Design review of a minibinder against 5-hydroxyisourate hydrolase

The target is 5-hydroxyisourate hydrolase, an enzyme of uric acid breakdown and a structural relative of transthyretin. The site is an exposed strand near its C-terminus, together with the neighboring strands and loops. The binder has 64 residues. All structures and binding effects described here come from computation, and none has been tested experimentally.

Target sequence: MTSRITTHVLDTSTGRPAPGIPVSLQIRGDLDWEELGTGTTDADGRIPDLGPQDLPSGSYRLEFATETYFAAAGTPSFFPSVTVTFTVAEQEHYHVPLLISPFAYSTYRGS

Starting binder sequence: QIVISGPNPSGIPFTVAGSEKGLRKFVEELERLIKRMEEEPDYFPEEMLEMTKAIRDAIKEALQ

In silico complex, binder last:
């Protein structure tokens, strides 16, 4: 069973998946963001179990601790973290890949 | 910092962020990744290759 929200992180500077990135999944509450789940990317740059299967409609974000990842390799980087905010509506699966480099990133909604 | 957003040919939006220097290096990295994706179609879904190419092209246009 696949999580409703999934990600896949590739480090374009190495051309390989990016393991060991802490990730937080949050939903926008009335007053602030509320954490629904956390995980760390595995050897393939994925997180097998990230958050609950039953997700209400609303605004969500994924926060990737990318500076921690680059710092572990001794690599200077620009972004303290990368935050991807998106809307969840309907009962769909949301795949949110992230391509990272020390001074750039890109994300999109995949399938 | 430069931020680029737009749909790919499939209409799926993407976002790119980075410094100008960072994005120029990112393009070089994406060119190499695209070649690897074309060589490993069983590992890299066609959608990912398509999106990576669209992202590369959008950055190159923005930096021209």
């Amino acid at each position: 069973m696949t999580s409703r929200i999934t990600t896949h992180v590739l480090d374009t500077s190495t051309g390989r998946p990016a393991p060991g990135i802490p990730v937080s999944l949050q939903i926008r509450g009335d007053l602030d963001w509320e954490e629904l789940g956390t995980g760390t990317t595995d050897a393939d740059g994925r997180i097998p179990d990230l958050g609950p299967q039953d997700l209400p409609s609303g605004s969500y974000r994924l926060e990737f601790a990318t500076e921690t990842y680059f710092a572990a390799a001794g690599t200077p980087s620009f972004f303290p973290s990368v935050t991807v905010t998106f809307t969840v509506a309907e009962q769909e699966h949301y795949h949110v890949p992230l391509l990272i480099s020390p001074f750039a990133y890109s994300t999109y909604r995949g399938s | 910092q430069i931020v680029i957003s737009g749909p790919n040919p499939s209409g799926i939006p993407f976002t790119v962020a980075g410094s100008e220097k960072g994005l120029r290096k990112f393009v070089e990295e994406l060119e190499r990744l695209i070649k690897r994706m074309e060589e490993e179609p069983d590992y890299f879904p066609e959608e990912m290759l398509e999106m990576t190419k669209a992202i590369r092209d959008a950055i190159k246009e923005a930096l021209q």

In the starting design, the binder's second strand pairs with the target's exposed strand, with backbone hydrogen bonds from binder Thr15, Ala17 and Ser19 to target Thr107, Tyr105 and Phe103, respectively. Two binder helices cover the adjacent surface, the first near target Thr12 and Ser101 and the second near target Leu10 and Tyr108. Every substitution is in the binder, and each variant is built on and compared with the baseline, the best design up to that point.

The variant p.Ser19Leu is predicted to bind far more weakly. Binder Ser19 sits in the loop just past the paired strand, where its backbone bonds to target Phe103. With leucine there, the binder cannot be placed reliably on the target, so there are no new contacts to explain the loss. The starting design remains the baseline.

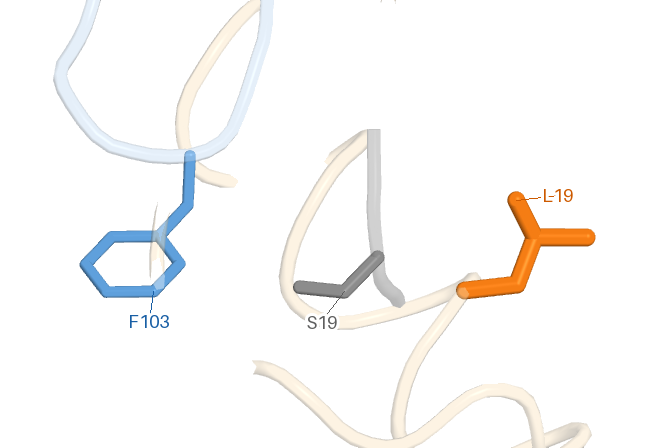
The p.Ser19Leu variant overlaid on the starting pose near target Phe103, with the old side chain in gray, the new one in orange and target residues in blue. The close-ups each come from a single predicted structure, whose polar contacts are dashed; the description keeps to bonds found in a majority of the models.

With p.Gln1Leu, predicted binding is improved. The binder's N-terminal glutamine only grazes target Phe78 and Phe79, whereas leucine rests against Phe79, a natural partner for a nonpolar side chain. Binder Pro13 also gains a backbone hydrogen bond with target Arg109, extending the strand pairing. Either change could contribute, and this variant becomes the baseline.

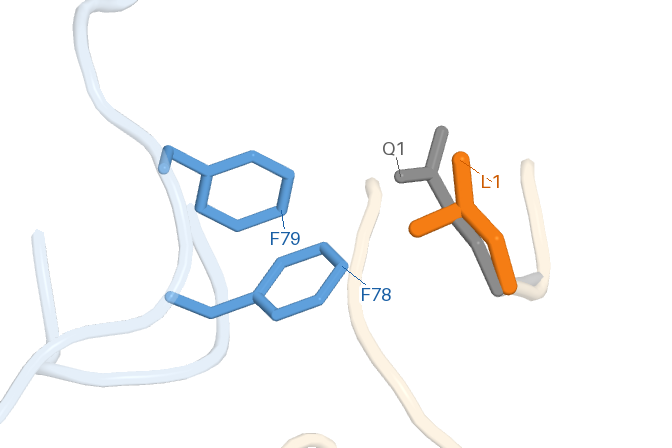
The p.Gln1Leu substitution beside target Phe78 and Phe79.

On this new baseline, p.Ser19Leu gives a much lower predicted affinity. Binder Ser19 here makes only slight contact with target Phe103, and the leucine variant again has no dependable modelled position. Leu1 is evidently not enough to accommodate it, and the substitution is dropped.

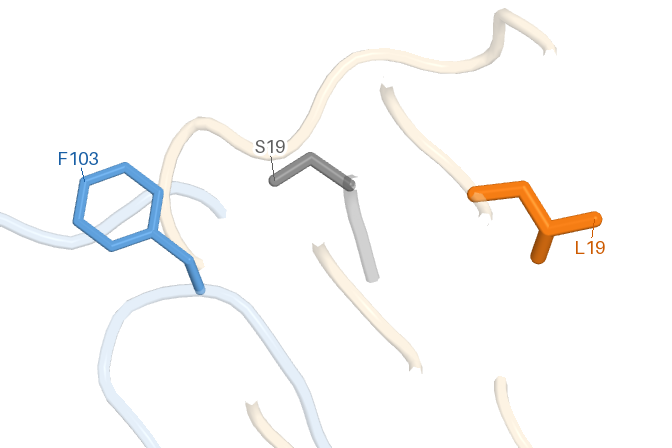
The p.Ser19Leu variant overlaid on the baseline pose near target Phe103.

The combination p.Pro9Glu/p.Ala17Val/p.Ser19Leu is predicted to bind more tightly. Binder position 9 lies in a loop and has no lasting target contact as either proline or glutamate. Val17 keeps alanine's backbone bond and packing with target Tyr105 and also reaches Phe79. Leu19 now lies against target Phe78 and forms the backbone bond with Phe103.

The effect of Leu19 therefore depends on its context. Valine favors strand conformations and may steady the segment leading into Leu19, but neither Val17 nor Glu9 is tested alone, so the credit cannot be assigned. All three substitutions are carried forward.

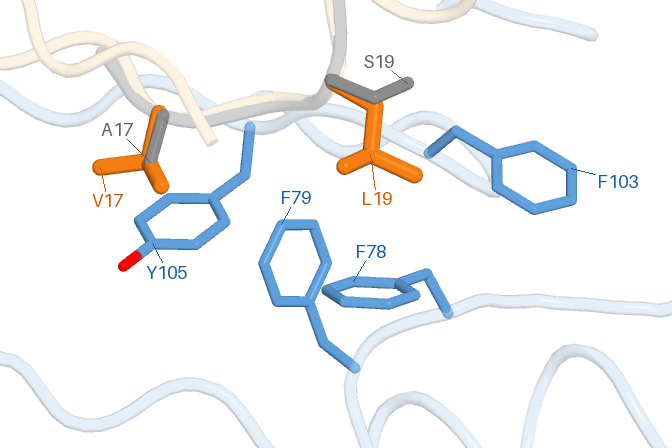
The p.Ala17Val and p.Ser19Leu substitutions with target Phe78, Phe79, Phe103 and Tyr105.

Predicted binding is reduced by p.Leu19Phe/p.Glu47Thr. Binder Phe19 still contacts target Phe78 but lacks leucine's backbone bond to Phe103. In the second helix, Glu47 lies against target Gly110 and hydrogen-bonds to the C-terminal Ser111, which the shorter threonine hardly reaches. Contact with target Leu10 also passes from binder Met48 to Leu33. Both substitutions remove hydrogen bonds, so either could be responsible, and neither is kept.

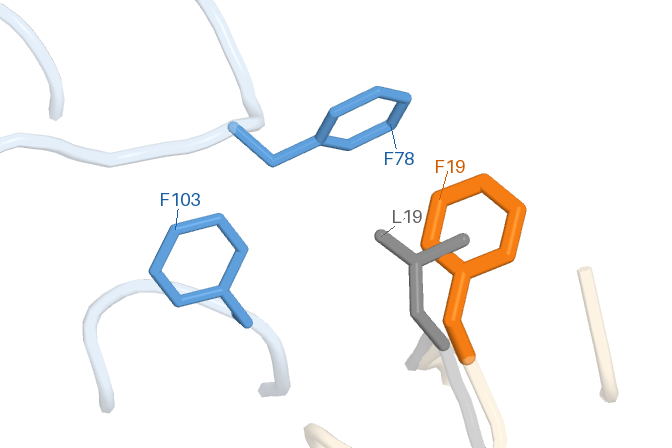
The p.Leu19Phe substitution near target Phe78 and Phe103.

For p.Gly18Leu, predicted affinity is far lower. Binder Gly18 ends the paired strand, lightly touching target Phe79, Phe103 and Ala104. Leucine presses against Ala104, and binder Leu19, Leu30 and Leu33 pick up contacts. However, binder Thr15 loses its bond to target Ser106, and binder Phe26 leaves Tyr105 and Ser106. The likely reading is that a bulky side chain here pushes the center of the interface out of place. Glycine stays.

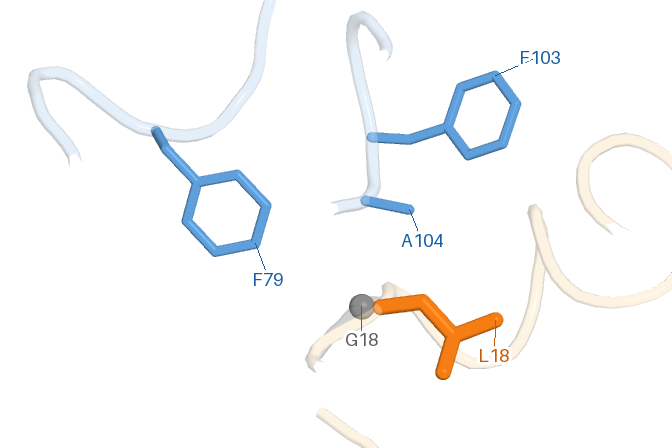
The p.Gly18Leu substitution among target Phe79, Phe103 and Ala104.

The substitution p.Ile55Thr leaves predicted binding essentially unchanged. In the binder's second helix, Ile55 packs against target Ser106, while threonine hydrogen-bonds to it. Binder Ile12 and Leu30 also gain contact with target Tyr108 and Thr12, respectively. A serine can accept either kind of neighbor, and the exchange appears roughly even. The baseline keeps Ile55.

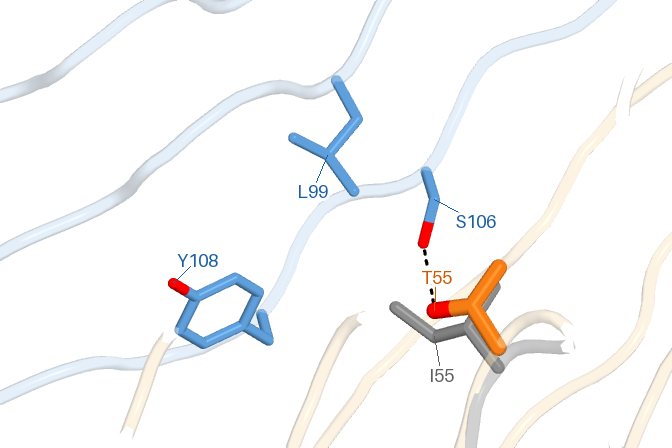
The p.Ile55Thr substitution with target Leu99, Ser106 and Tyr108.

The variant p.Phe26Ser/p.Arg36Gln is predicted to bind more weakly. From the first helix, binder Phe26 spreads its ring across target Thr12, Ser101, Ala104, Tyr105 and Ser106. Serine offers only a hydrogen bond to Ser101. The bonds from binder Thr15 to target Ser106 and from binder Glu29 to target Ser101 also disappear, although binder Leu30 gains contact with Thr12. Gln36 preserves arginine's bond to the backbone of target Gly15. The missing ring is the more plausible cause, though this pair alone cannot establish that, and it is not adopted.

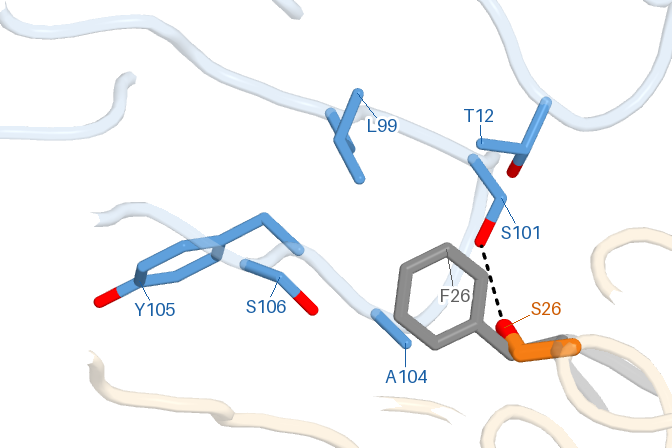
The p.Phe26Ser substitution facing target Thr12, Leu99, Ser101, Ala104, Tyr105 and Ser106.

Predicted affinity is about the same with p.Met48Glu. Binder Met48, in the second helix, gives up its nonpolar contact with target Leu10, and glutamate instead hydrogen-bonds to target His8. The new bond may just offset the lost packing and the cost of drawing a charge away from water. Methionine is retained.

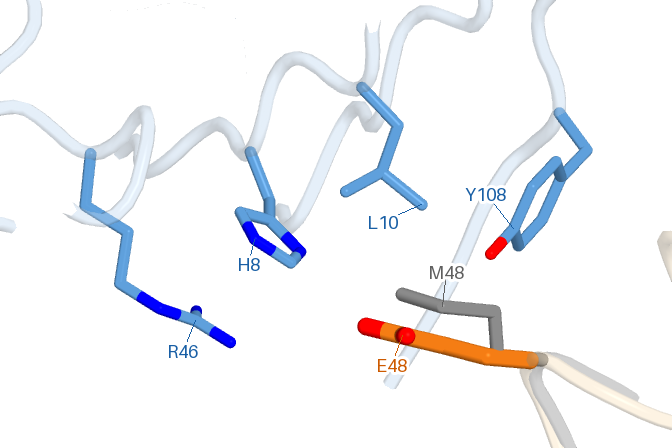
The p.Met48Glu substitution near target His8, Leu10, Arg46 and Tyr108.

With p.Val16Ile/p.Glu29Pro, predicted binding is sharply reduced. Ile16, in the binder's paired strand, contacts target Ser106 as valine does, and binder Leu1 gains contact with target Phe78. Binder Glu29 hydrogen-bonds to target Thr12 and Ser101 and lies against Thr12 and Ser13, whereas proline keeps only the packing with Thr12. Proline also lacks the backbone amide hydrogen that a helix needs, so it is the likelier culprit, although the effect of Ile16 is not separated. Both are discarded.

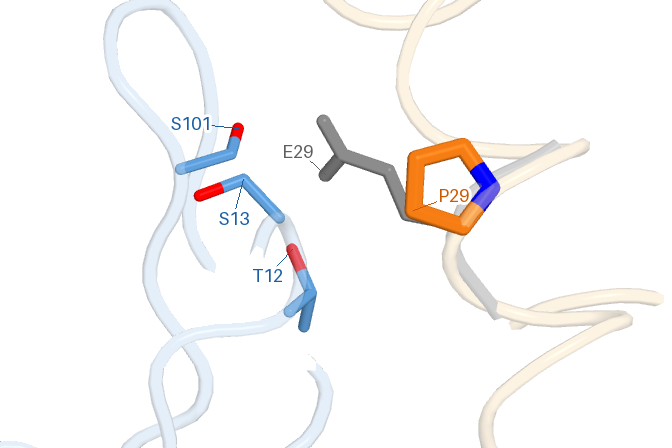
The p.Glu29Pro substitution beside target Thr12, Ser13 and Ser101.

The variant p.Leu1Ala shows no real change in predicted binding. Alanine loses leucine's contact with target Phe79 and makes no steady contact of its own. That packing thus seems dispensable in this baseline, perhaps because binder Val17 now also covers Phe79. Leu1 stays in place.

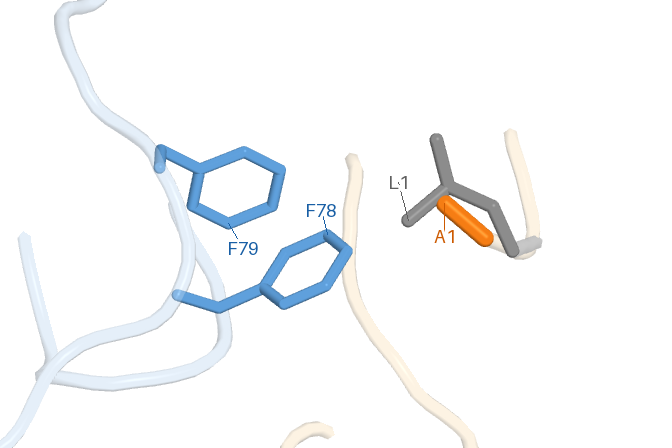
The p.Leu1Ala substitution near target Phe78 and Phe79.

On its own, p.Arg36Gln leaves predicted affinity about where it was. Glutamine keeps the bond from the binder's first helix to the backbone of target Gly15 and removes a positive charge from beside target Arg16, with no evident benefit. This result points to p.Phe26Ser as the source of the loss when the two were combined. The baseline keeps Arg36.

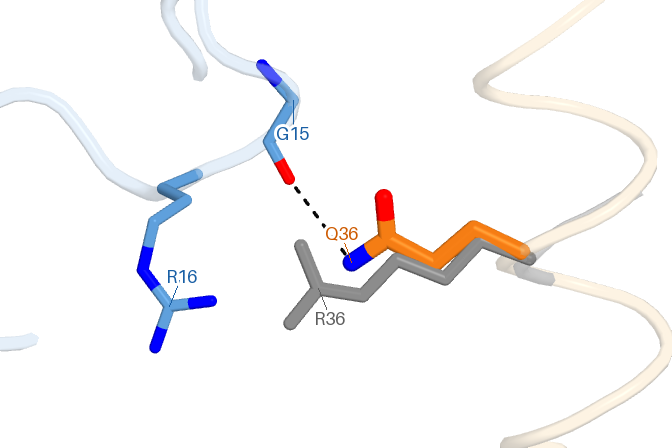
The p.Arg36Gln substitution with target Gly15 and Arg16.

At the same position, p.Arg36Trp is predicted to bind more weakly. Tryptophan only brushes target Gly15 and Arg16, and the hydrogen bond is gone. Arginine and glutamine both make that bond and perform alike, which suggests that a flexible polar side chain matters more here than charge or bulk. Tryptophan is not carried forward.

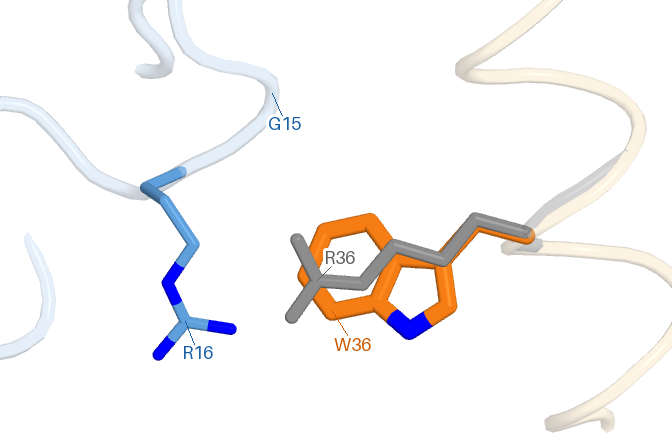
The p.Arg36Trp substitution with target Gly15 and Arg16.

Predicted binding is effectively unchanged by p.Val16Ser. Binder Val16 packs against target Ser106, and serine hydrogen-bonds to it instead, while binder Leu1 and Leu23 gain contact with target Phe78 and Ala104, respectively. As at position 55, a polar contact with Ser106 seems worth about as much as a nonpolar one. Valine remains.

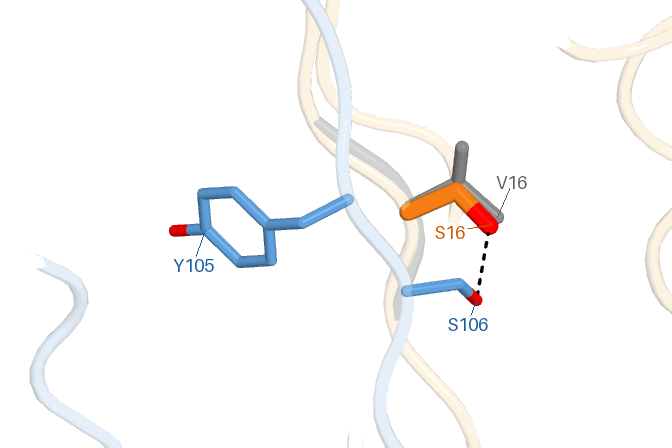
The p.Val16Ser substitution near target Tyr105 and Ser106.

For p.Lys21Phe/p.Met51Val, predicted affinity is higher. Binder Lys21, in the first helix, has no stable target contact, whereas phenylalanine settles against the ring of target Phe103. In the second helix, Val51 keeps methionine's contact with target Tyr108, and binder Ile12 now packs there too, possibly helped by the smaller neighbor. The new aromatic contact is an appealing explanation, but the two substitutions are not tested separately. Both enter the baseline.

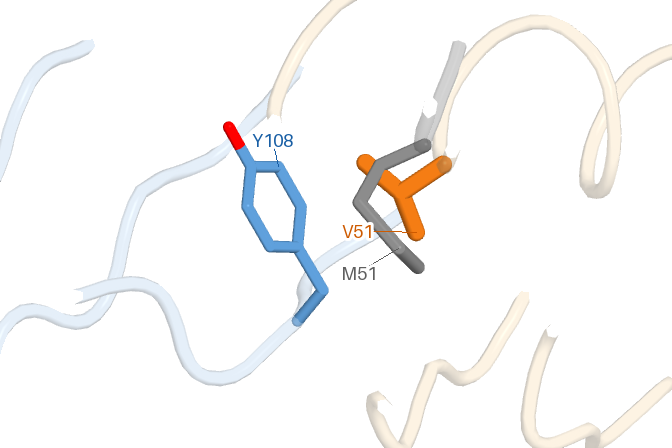
The p.Met51Val substitution beside target Tyr108.

The variant p.Ile12Tyr/p.Phe26Trp is predicted to bind much more weakly. In the binder's strand, Tyr12 abandons isoleucine's contact with target Tyr108 and only skims Arg109, Gly110 and Ser111. Binder Trp26 covers the same surface as phenylalanine, reaches target Leu99 and hydrogen-bonds to Thr12. Binder Leu30 and Leu33 also meet Thr12, but binder Glu29 loses its packing there and its bonds to Thr12 and Ser101. The larger ring may displace Glu29, although Tyr12 could also account for the loss. Neither is kept.

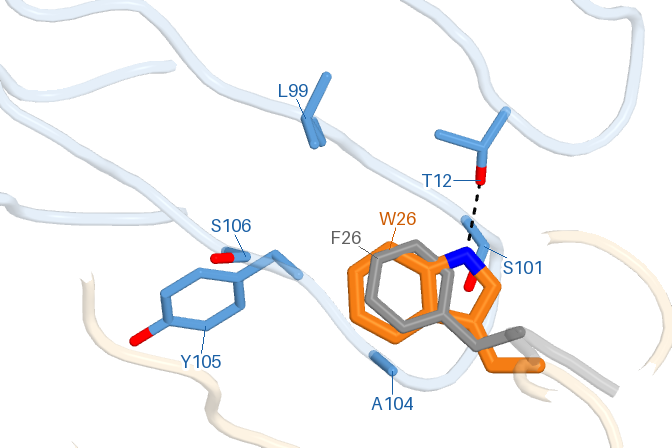
The p.Phe26Trp substitution facing target Thr12, Leu99, Ser101, Ala104, Tyr105 and Ser106.

The best design overall is p.Gln1Leu/p.Pro9Glu/p.Ala17Val/p.Ser19Leu/p.Lys21Phe/p.Met51Val. It is predicted to bind far more tightly than the starting design, and its interface is modelled with confidence.

Final binder sequence: LIVISGPNESGIPFTVVGLEFGLRKFVEELERLIKRMEEEPDYFPEEMLEVTKAIRDAIKEALQ

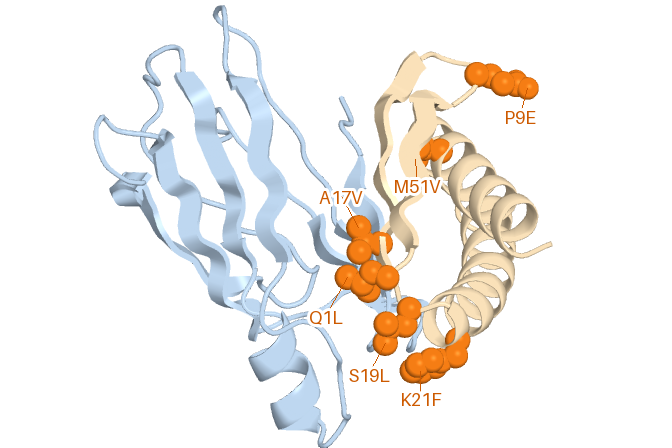
The final complex, with the target in pale blue, the binder in pale orange and the side chains that differ from the start as orange spheres.

The predictions favor a binder that pairs its backbone with the target strand from Phe103 to Arg109, through binder positions 13, 15, 17 and 19, with glycine at 18. They also favor nonpolar cover for the target's aromatic residues: Val17 at Phe79 and Tyr105, Leu19 at Phe78, Phe21 at Phe103, and Ile12, Phe14 and Val51 at Tyr108. Leu19 is favorable only in designs that also carry Val17 and Glu9, while Leu1 appears optional in that setting.

At the center, the preferred arrangement is binder Phe26 beside Glu29, which bonds to target Thr12 and Ser101. At the edges, it is arginine or glutamine at 36 for the target Gly15 backbone, and glutamate at 47 for Ser111. Positions 16, 48 and 55 each tolerate a polar residue that finds a hydrogen-bond partner, with no predicted gain.

The predictions argue against bulk at position 18, tryptophan at 36 and a small residue at 26. Proline at 29, tryptophan at 26, tyrosine at 12, phenylalanine at 19 and threonine at 47 also call for caution, though each was tried only in combination. On this target, added contacts do not appear to compensate for disturbing the strand pairing or the Phe26 and Glu29 core.